# Changing a minibinder against a DUF488 family protein

The starting design was a helical minibinder of 68 residues, modelled against a DUF488 family protein from a Solirubrobacterales bacterium. All structures and binding effects described here were predicted by computer, not measured in a laboratory.

Target sequence: MDRIKTKRIYEEASPDDGLRVLVDRLWPRGVKKDRIDQWAKELAPSTELREEFHAHDFDFDEFRARYRVELEGKEDAMRALAAETDGTITLLYGLKDEKHNHAVILAGAMRDLAG

Starting binder sequence: SERERRLERIFERSKQLFAQQPDLNYDEAYELFNAIADEIGEGLTAEEFDELRDIFLEAWRRFYKARQ

Backbone model:
Amino acid sequence: MDRIKTKRIYEEASPDDGLRVLVDRLWPRGVKKDRIDQWAKELAPSTELREEFHAHDFDFDEFRARYRVELEGKEDAMRALAAETDGTITLLYGLKDEKHNHAVILAGAMRDLAG
Amino acid sequence: SERERRLERIFERSKQLFAQQPDLNYDEAYELFNAIADEIGEGLTAEEFDELRDIFLEAWRRFYKARQ
């Protein structure tokens, strides 16, 4: 399943984005509701994990490992999201770092389930 | 600049209000910060939203460390 993309919520929307799914637990500042199709806050990292990640010089590899464990309990939600469309799904996030963020990890987990 | 002074006011007020509520979690702190930013942050742009995020993270780091 190579149809899962990630994009920062503040980048311009494109018809090529397909289903636009916000995966932050908290609504990003300055974003109107018409910018997204779905808010899947239940797939976001837990409050506790985000507290530690943002409070420390937290190794991203450790964050990935912990978030992947949280996602093991959410396989049904990930499969349901993937089934919303046969087309592209774009996971939207607010964090500035495009390479080291939770949406990239979630995309990987969703792809692994499709395999 | 005027924008920098405004951001500084939001930062300082956030630290003050966080300290008054020692049991805040990250999500509650973020919502309190946004209320302060709405009150003070008239006319912010997308670039300033990134700066607001950075300021919030610094205020949160200081608050979290103070509890340790």

The binder presented its second and third helices to the target. On helix 2, Y26 lay against target R50, E51 and H54, while D27 formed salt bridges with target R25 and R50. Further along, binder Y30 touched target L26, and binder N34 and D38 held target R29. On helix 3, F49 rested on target R29 and G30, and binder D50 paired with target R8. Binder L57, W60, R61 and Y64 lined the target helix carrying E51, H54 and A55.

Each trial changed the best binder so far, called the parent sequence, and was compared with it.

## Trial 1: A46I/L57Q

Given A46I/L57Q, the binder was predicted to bind better. On helix 3, A46 had made no lasting contact, whereas the longer isoleucine reached target Y10. Binder Q57 still lay against target H54, as leucine had, and added a hydrogen bond to it. Nearby, binder R61 reached target H56, and binder Y64 and K65 gained a hydrogen bond and a salt bridge, respectively, with target D57. Either change could have brought the gain, and both were carried forward.

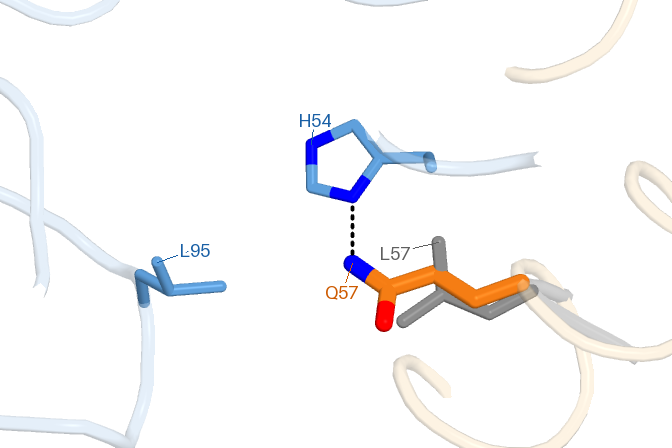
L57Q beside target H54 and L95, with the old side chain in gray, the new one in orange and target residues in blue. Here and below, any dashes link polar atoms that lie close in one sampled model; the discussion ignores those that don't recur across predictions.

## Trial 2: W60F

According to the prediction, the W60F variant bound worse than the parent sequence. The tryptophan on helix 3 had touched target E51 and H54 and hydrogen-bonded to the E51 backbone. Phenylalanine, smaller and without a ring NH, kept only the packing against E51, which probably explained the decline. The links to target D57 also disappeared, and W60 was retained.

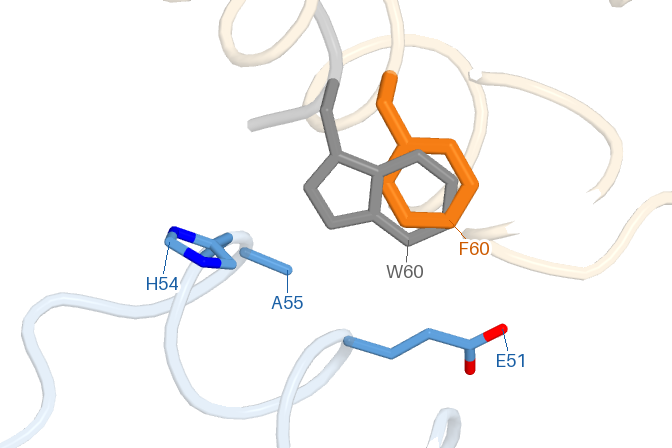
W60F beside target E51, H54 and A55.

## Trial 3: Y26D/Y64Q

As for Y26D/Y64Q, predicted binding ended up far worse, and the variant could not be placed reliably on the target. Binder Y26 had covered target R50, E51 and H54, and binder Y64 had engaged target A55 and D57. Losing both rings, and putting an acid near target E51, plausibly undermined this patch, though neither change was tested alone.

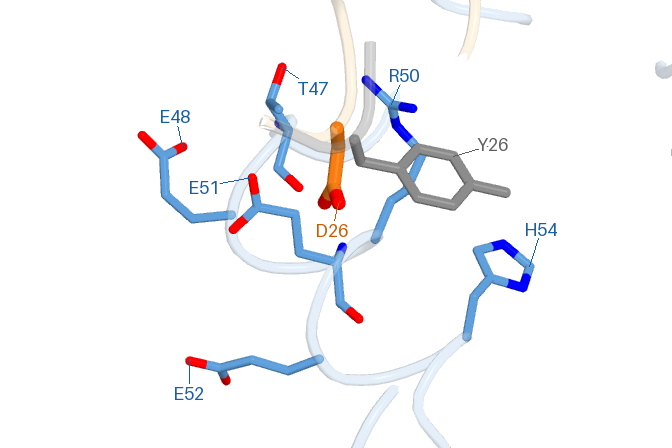
Y26D laid onto the parent's pose, near target R50, E51 and H54.

## Trial 4: I46F/R61I

The I46F/R61I changes seemed to hurt predicted binding. Binder F46 still touched target Y10, but I61 only grazed target A55 and H56, where the long arginine had rested. Binder F49 also lost target Y10, and binder R53 lost target L95. Extra bulk at 46 or shorter reach at 61 could have been responsible, and neither was kept.

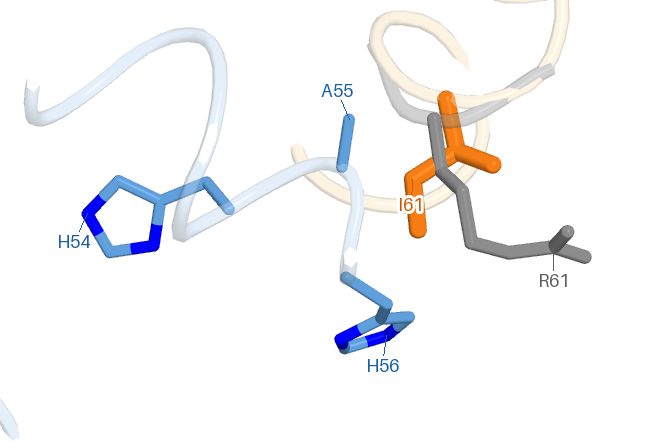
R61I beside target H54, A55 and H56.

## Trial 5: D27I/K65L

With D27I/K65L made, the binder was expected to bind far worse, and its position became uncertain. In the parent sequence, D27 had hydrogen-bonded to target T47 and paired with target R50, while binder K65 had paired with target D57. Hydrocarbon side chains could supply none of these bonds, a likely cause of the drop.

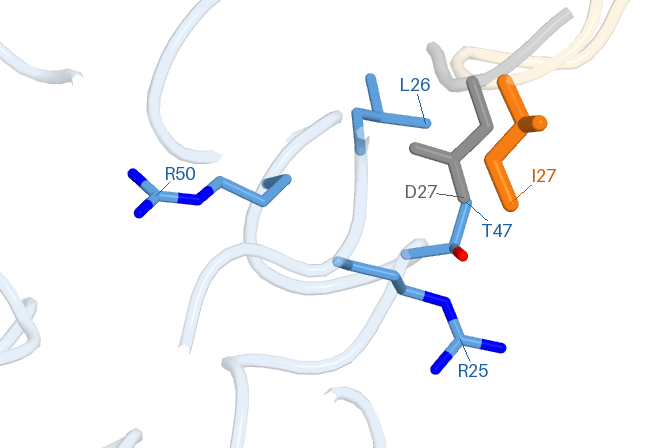
D27I beside target R25, L26, T47 and R50.

## Trial 6: D27P/R67L

Given D27P/R67L, the binder was predicted to bind far worse, with no dependable placement. Proline removed the carboxylate that had served target T47 and R50, and may also have constrained helix 2. Binder R67 had merely brushed target E51, making position 27 the likelier, though unproven, cause.

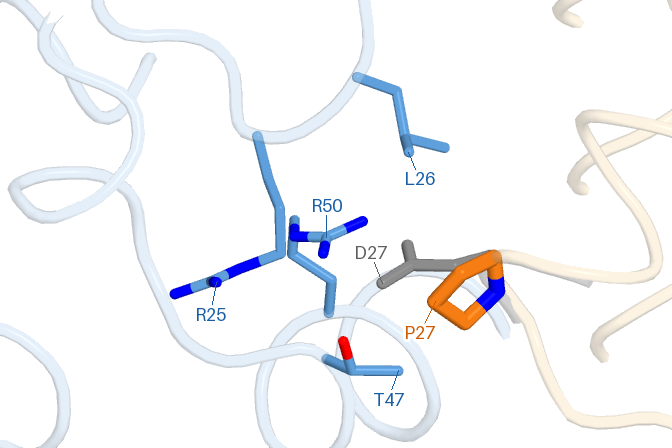
D27P laid onto the parent's pose, near target R25, L26, T47 and R50.

## Trial 7: Y30S

According to the prediction, the Y30S variant bound worse than the parent sequence. The tyrosine on helix 2 had leaned on target L26, which the small serine scarcely reached. Binder N34 and L52 also lost contacts with target R29, suggesting that the ring helped seat its surroundings. Y30 stayed.

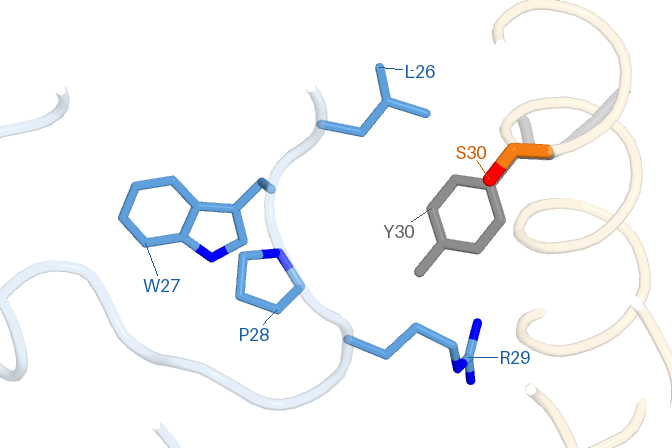
Y30S beside target L26, W27, P28 and R29.

## Trial 8: R61M

As for R61M, the binder ended up with about the same predicted binding. Methionine kept the contact with target A55 but not H56, so neither that second contact nor the positive charge appeared essential. The parent sequence kept R61.

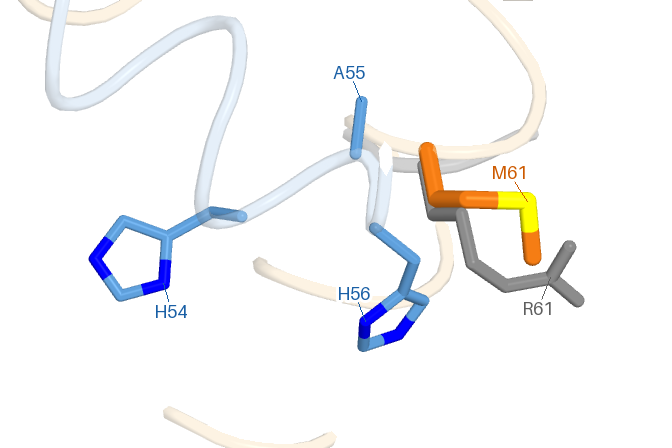
R61M beside target H54, A55 and H56.

## Trial 9: D27Y/F49W

The D27Y/F49W changes seemed to hurt predicted binding severely, leaving no trustworthy arrangement of the complex. Tyrosine removed the charge facing target R50, while tryptophan enlarged a side chain already touching target Y10, R29 and G30. Lost charge pairing, crowding or both could have been responsible.

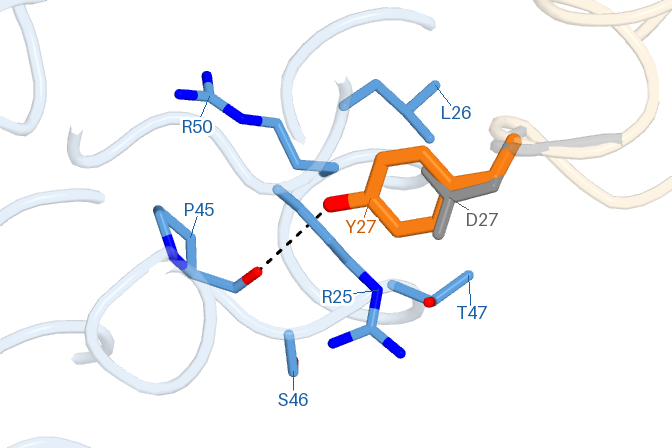
D27Y beside target R25, L26, T47 and R50.

## Trial 10: D50Q

With D50Q made, the binder was expected to bind worse, and its placement was unreliable. The aspartate on helix 3 had formed a salt bridge with target R8 and touched target K96. Neutral glutamine probably suited this basic patch less well, and D50 stayed.

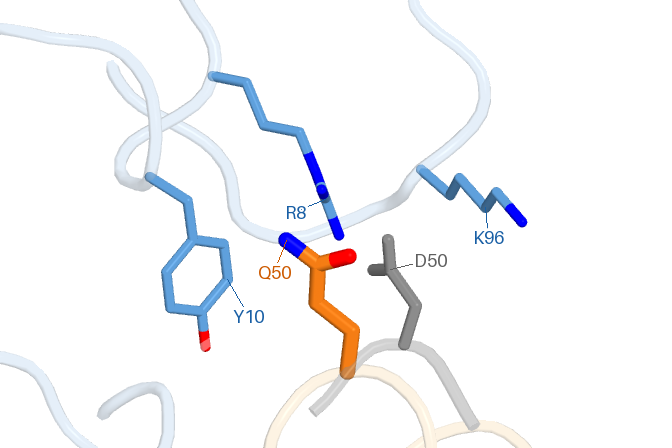
D50Q beside target R8, Y10 and K96.

## Trial 11: F49L

Given F49L, the binder was predicted to bind far better. Leucine kept the contacts with target Y10 and R29 but gave up target G30. Binder Y30 gained a hydrogen bond to the backbone of target W27, and binder R53 reached target G94, although binder Y26 left target R50. The smaller hydrophobic side chain may have let both helices settle against the target's loops. F49L joined A46I/L57Q in the parent sequence.

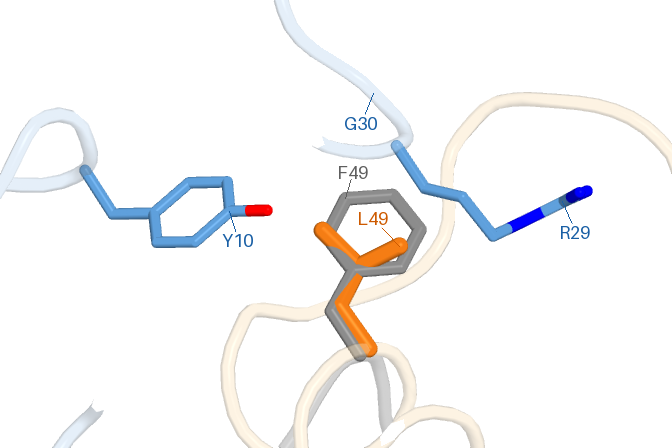
F49L beside target Y10, R29 and G30.

## Trial 12: F63I

According to the prediction, the F63I variant bound worse than the new parent sequence. Neither residue at this helix 3 position made a lasting target contact, so the interface offered no explanation. The ring may have supported the binder's own fold.

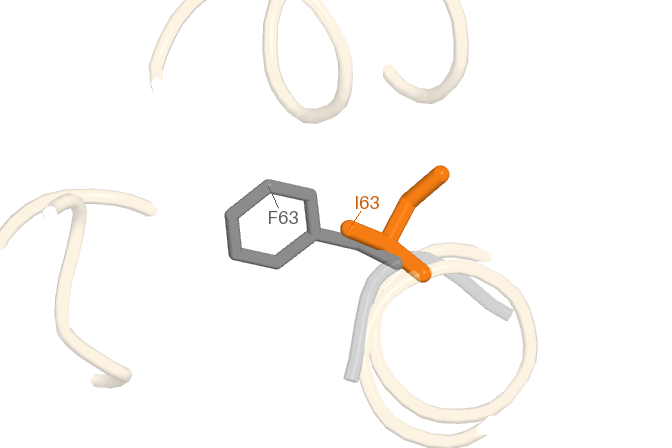
F63I, with no target residue close enough to draw.

## Trial 13: A59G

As for A59G, predicted binding ended up worse. Contacts again gave no reason, since neither residue engaged the target steadily. Glycine, being more flexible than alanine, may have destabilized helix 3.

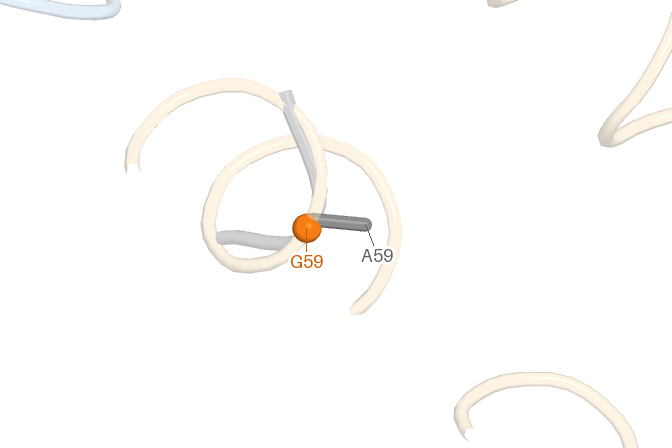
A59G, with no target residue near enough to show.

## Trial 14: R53E

The R53E change seemed to hurt predicted binding. The arginine on helix 3 had sat near the like charge of target R8, so an acid might have looked attractive. However, arginine had also rested on target G94 and L95, and glutamate found no steady partner. The hydrogen bond from binder Y30 to target W27 vanished too. Reach and packing apparently outweighed the repulsion.

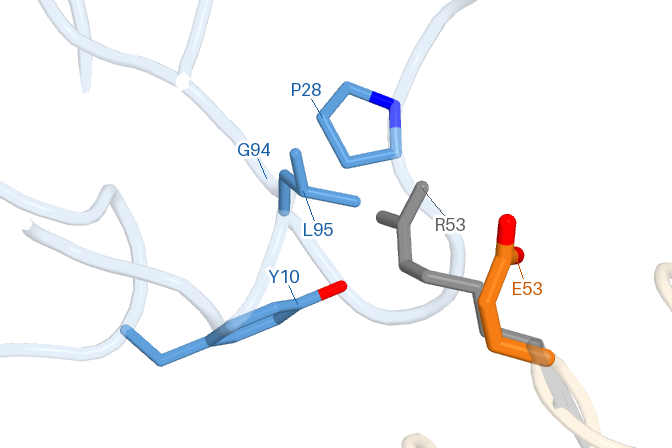
R53E beside target Y10, P28, G94 and L95.

## Trial 15: Q57F

With Q57F made, the binder was expected to bind far worse. Glutamine, like leucine before it, had lain against target H54, but phenylalanine did not. Despite some new contacts elsewhere, binder N25, Y26 and Y30 lost their links to target T47, L26 and W27, respectively. The rigid ring may have fitted poorly and shifted the binder.

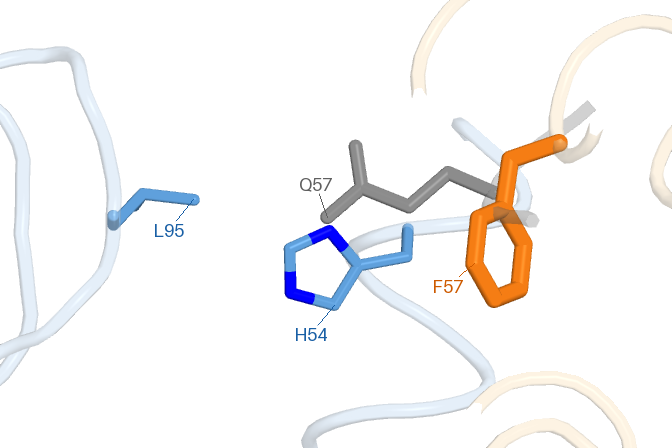
Q57F beside target H54 and L95.

## Trial 16: R53E/A59G

Given R53E/A59G, the binder was predicted to bind worse, as it had with each change alone. Binder E53 again lost target G94 and L95, while binder G59 remained out of steady contact. Neither change rescued the other.

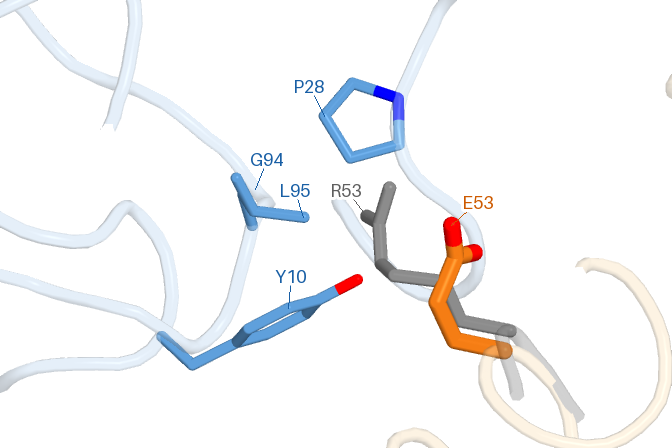
R53E in the R53E/A59G variant, beside target Y10, P28, G94 and L95.

## Trial 17: D23G

According to the prediction, the D23G variant bound about as well as the parent sequence. This binder loop position made no lasting target contact before or after, and a loop probably accommodated glycine more easily than a helix. The change was not kept.

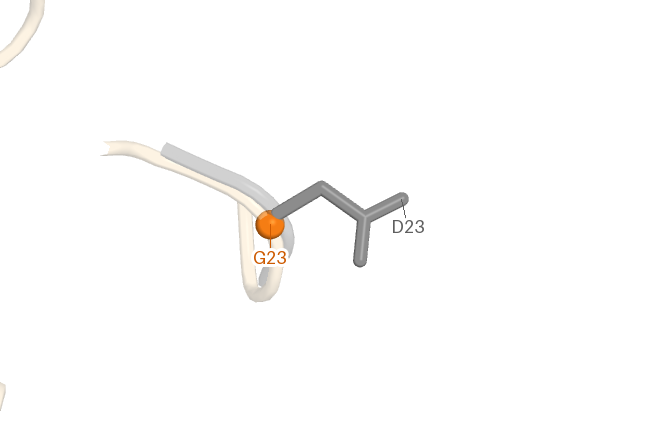
D23G, with no target residue close enough to appear.

## The final design and what the target wants

The best design was A46I/F49L/L57Q, predicted to bind far better than the start, with a confidently modelled interface.

Final binder sequence: SERERRLERIFERSKQLFAQQPDLNYDEAYELFNAIADEIGEGLTIEELDELRDIFQEAWRRFYKARQ

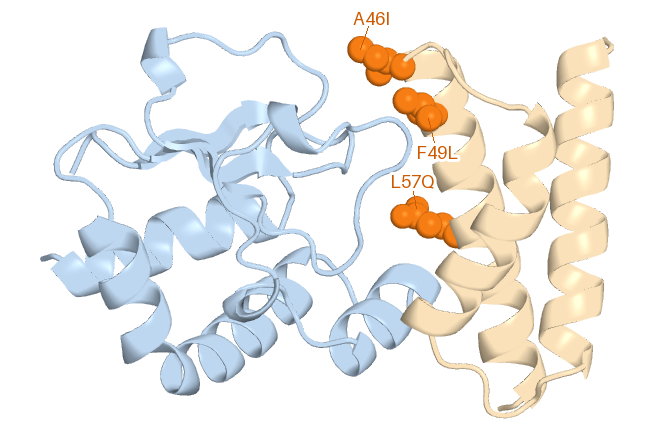
The final complex, with the target in pale blue, the binder in pale orange and the A46I/F49L/L57Q side chains as orange spheres.

The predictions favored acids facing the target's basic residues: binder D27 at target R25 and R50, and binder D50 at target R8. Every variant lacking D27 fared far worse, although each carried a second change. Binder D38 and D54 also paired with target R29 and K96, respectively, but were never varied.

Against the target's loops, the predictions favored aliphatic side chains at binder 46 and 49 near target Y10, tyrosine at binder 30 over target L26, and the long binder R53 along target G94 and L95. Along the target helix, they favored binder W60 and a modestly sized Q57, flanked by Y26 and Y64, which were tested only together. Binder position 61 tolerated methionine, and position 23 tolerated glycine.

The predictions argued against removing the binder's acids at 27 and 50, shrinking its rings at 30 and 60, placing phenylalanine at 49 or 57, or reversing the charge at 53. They also favored keeping binder A59 and F63, even though neither made steady contact with the target.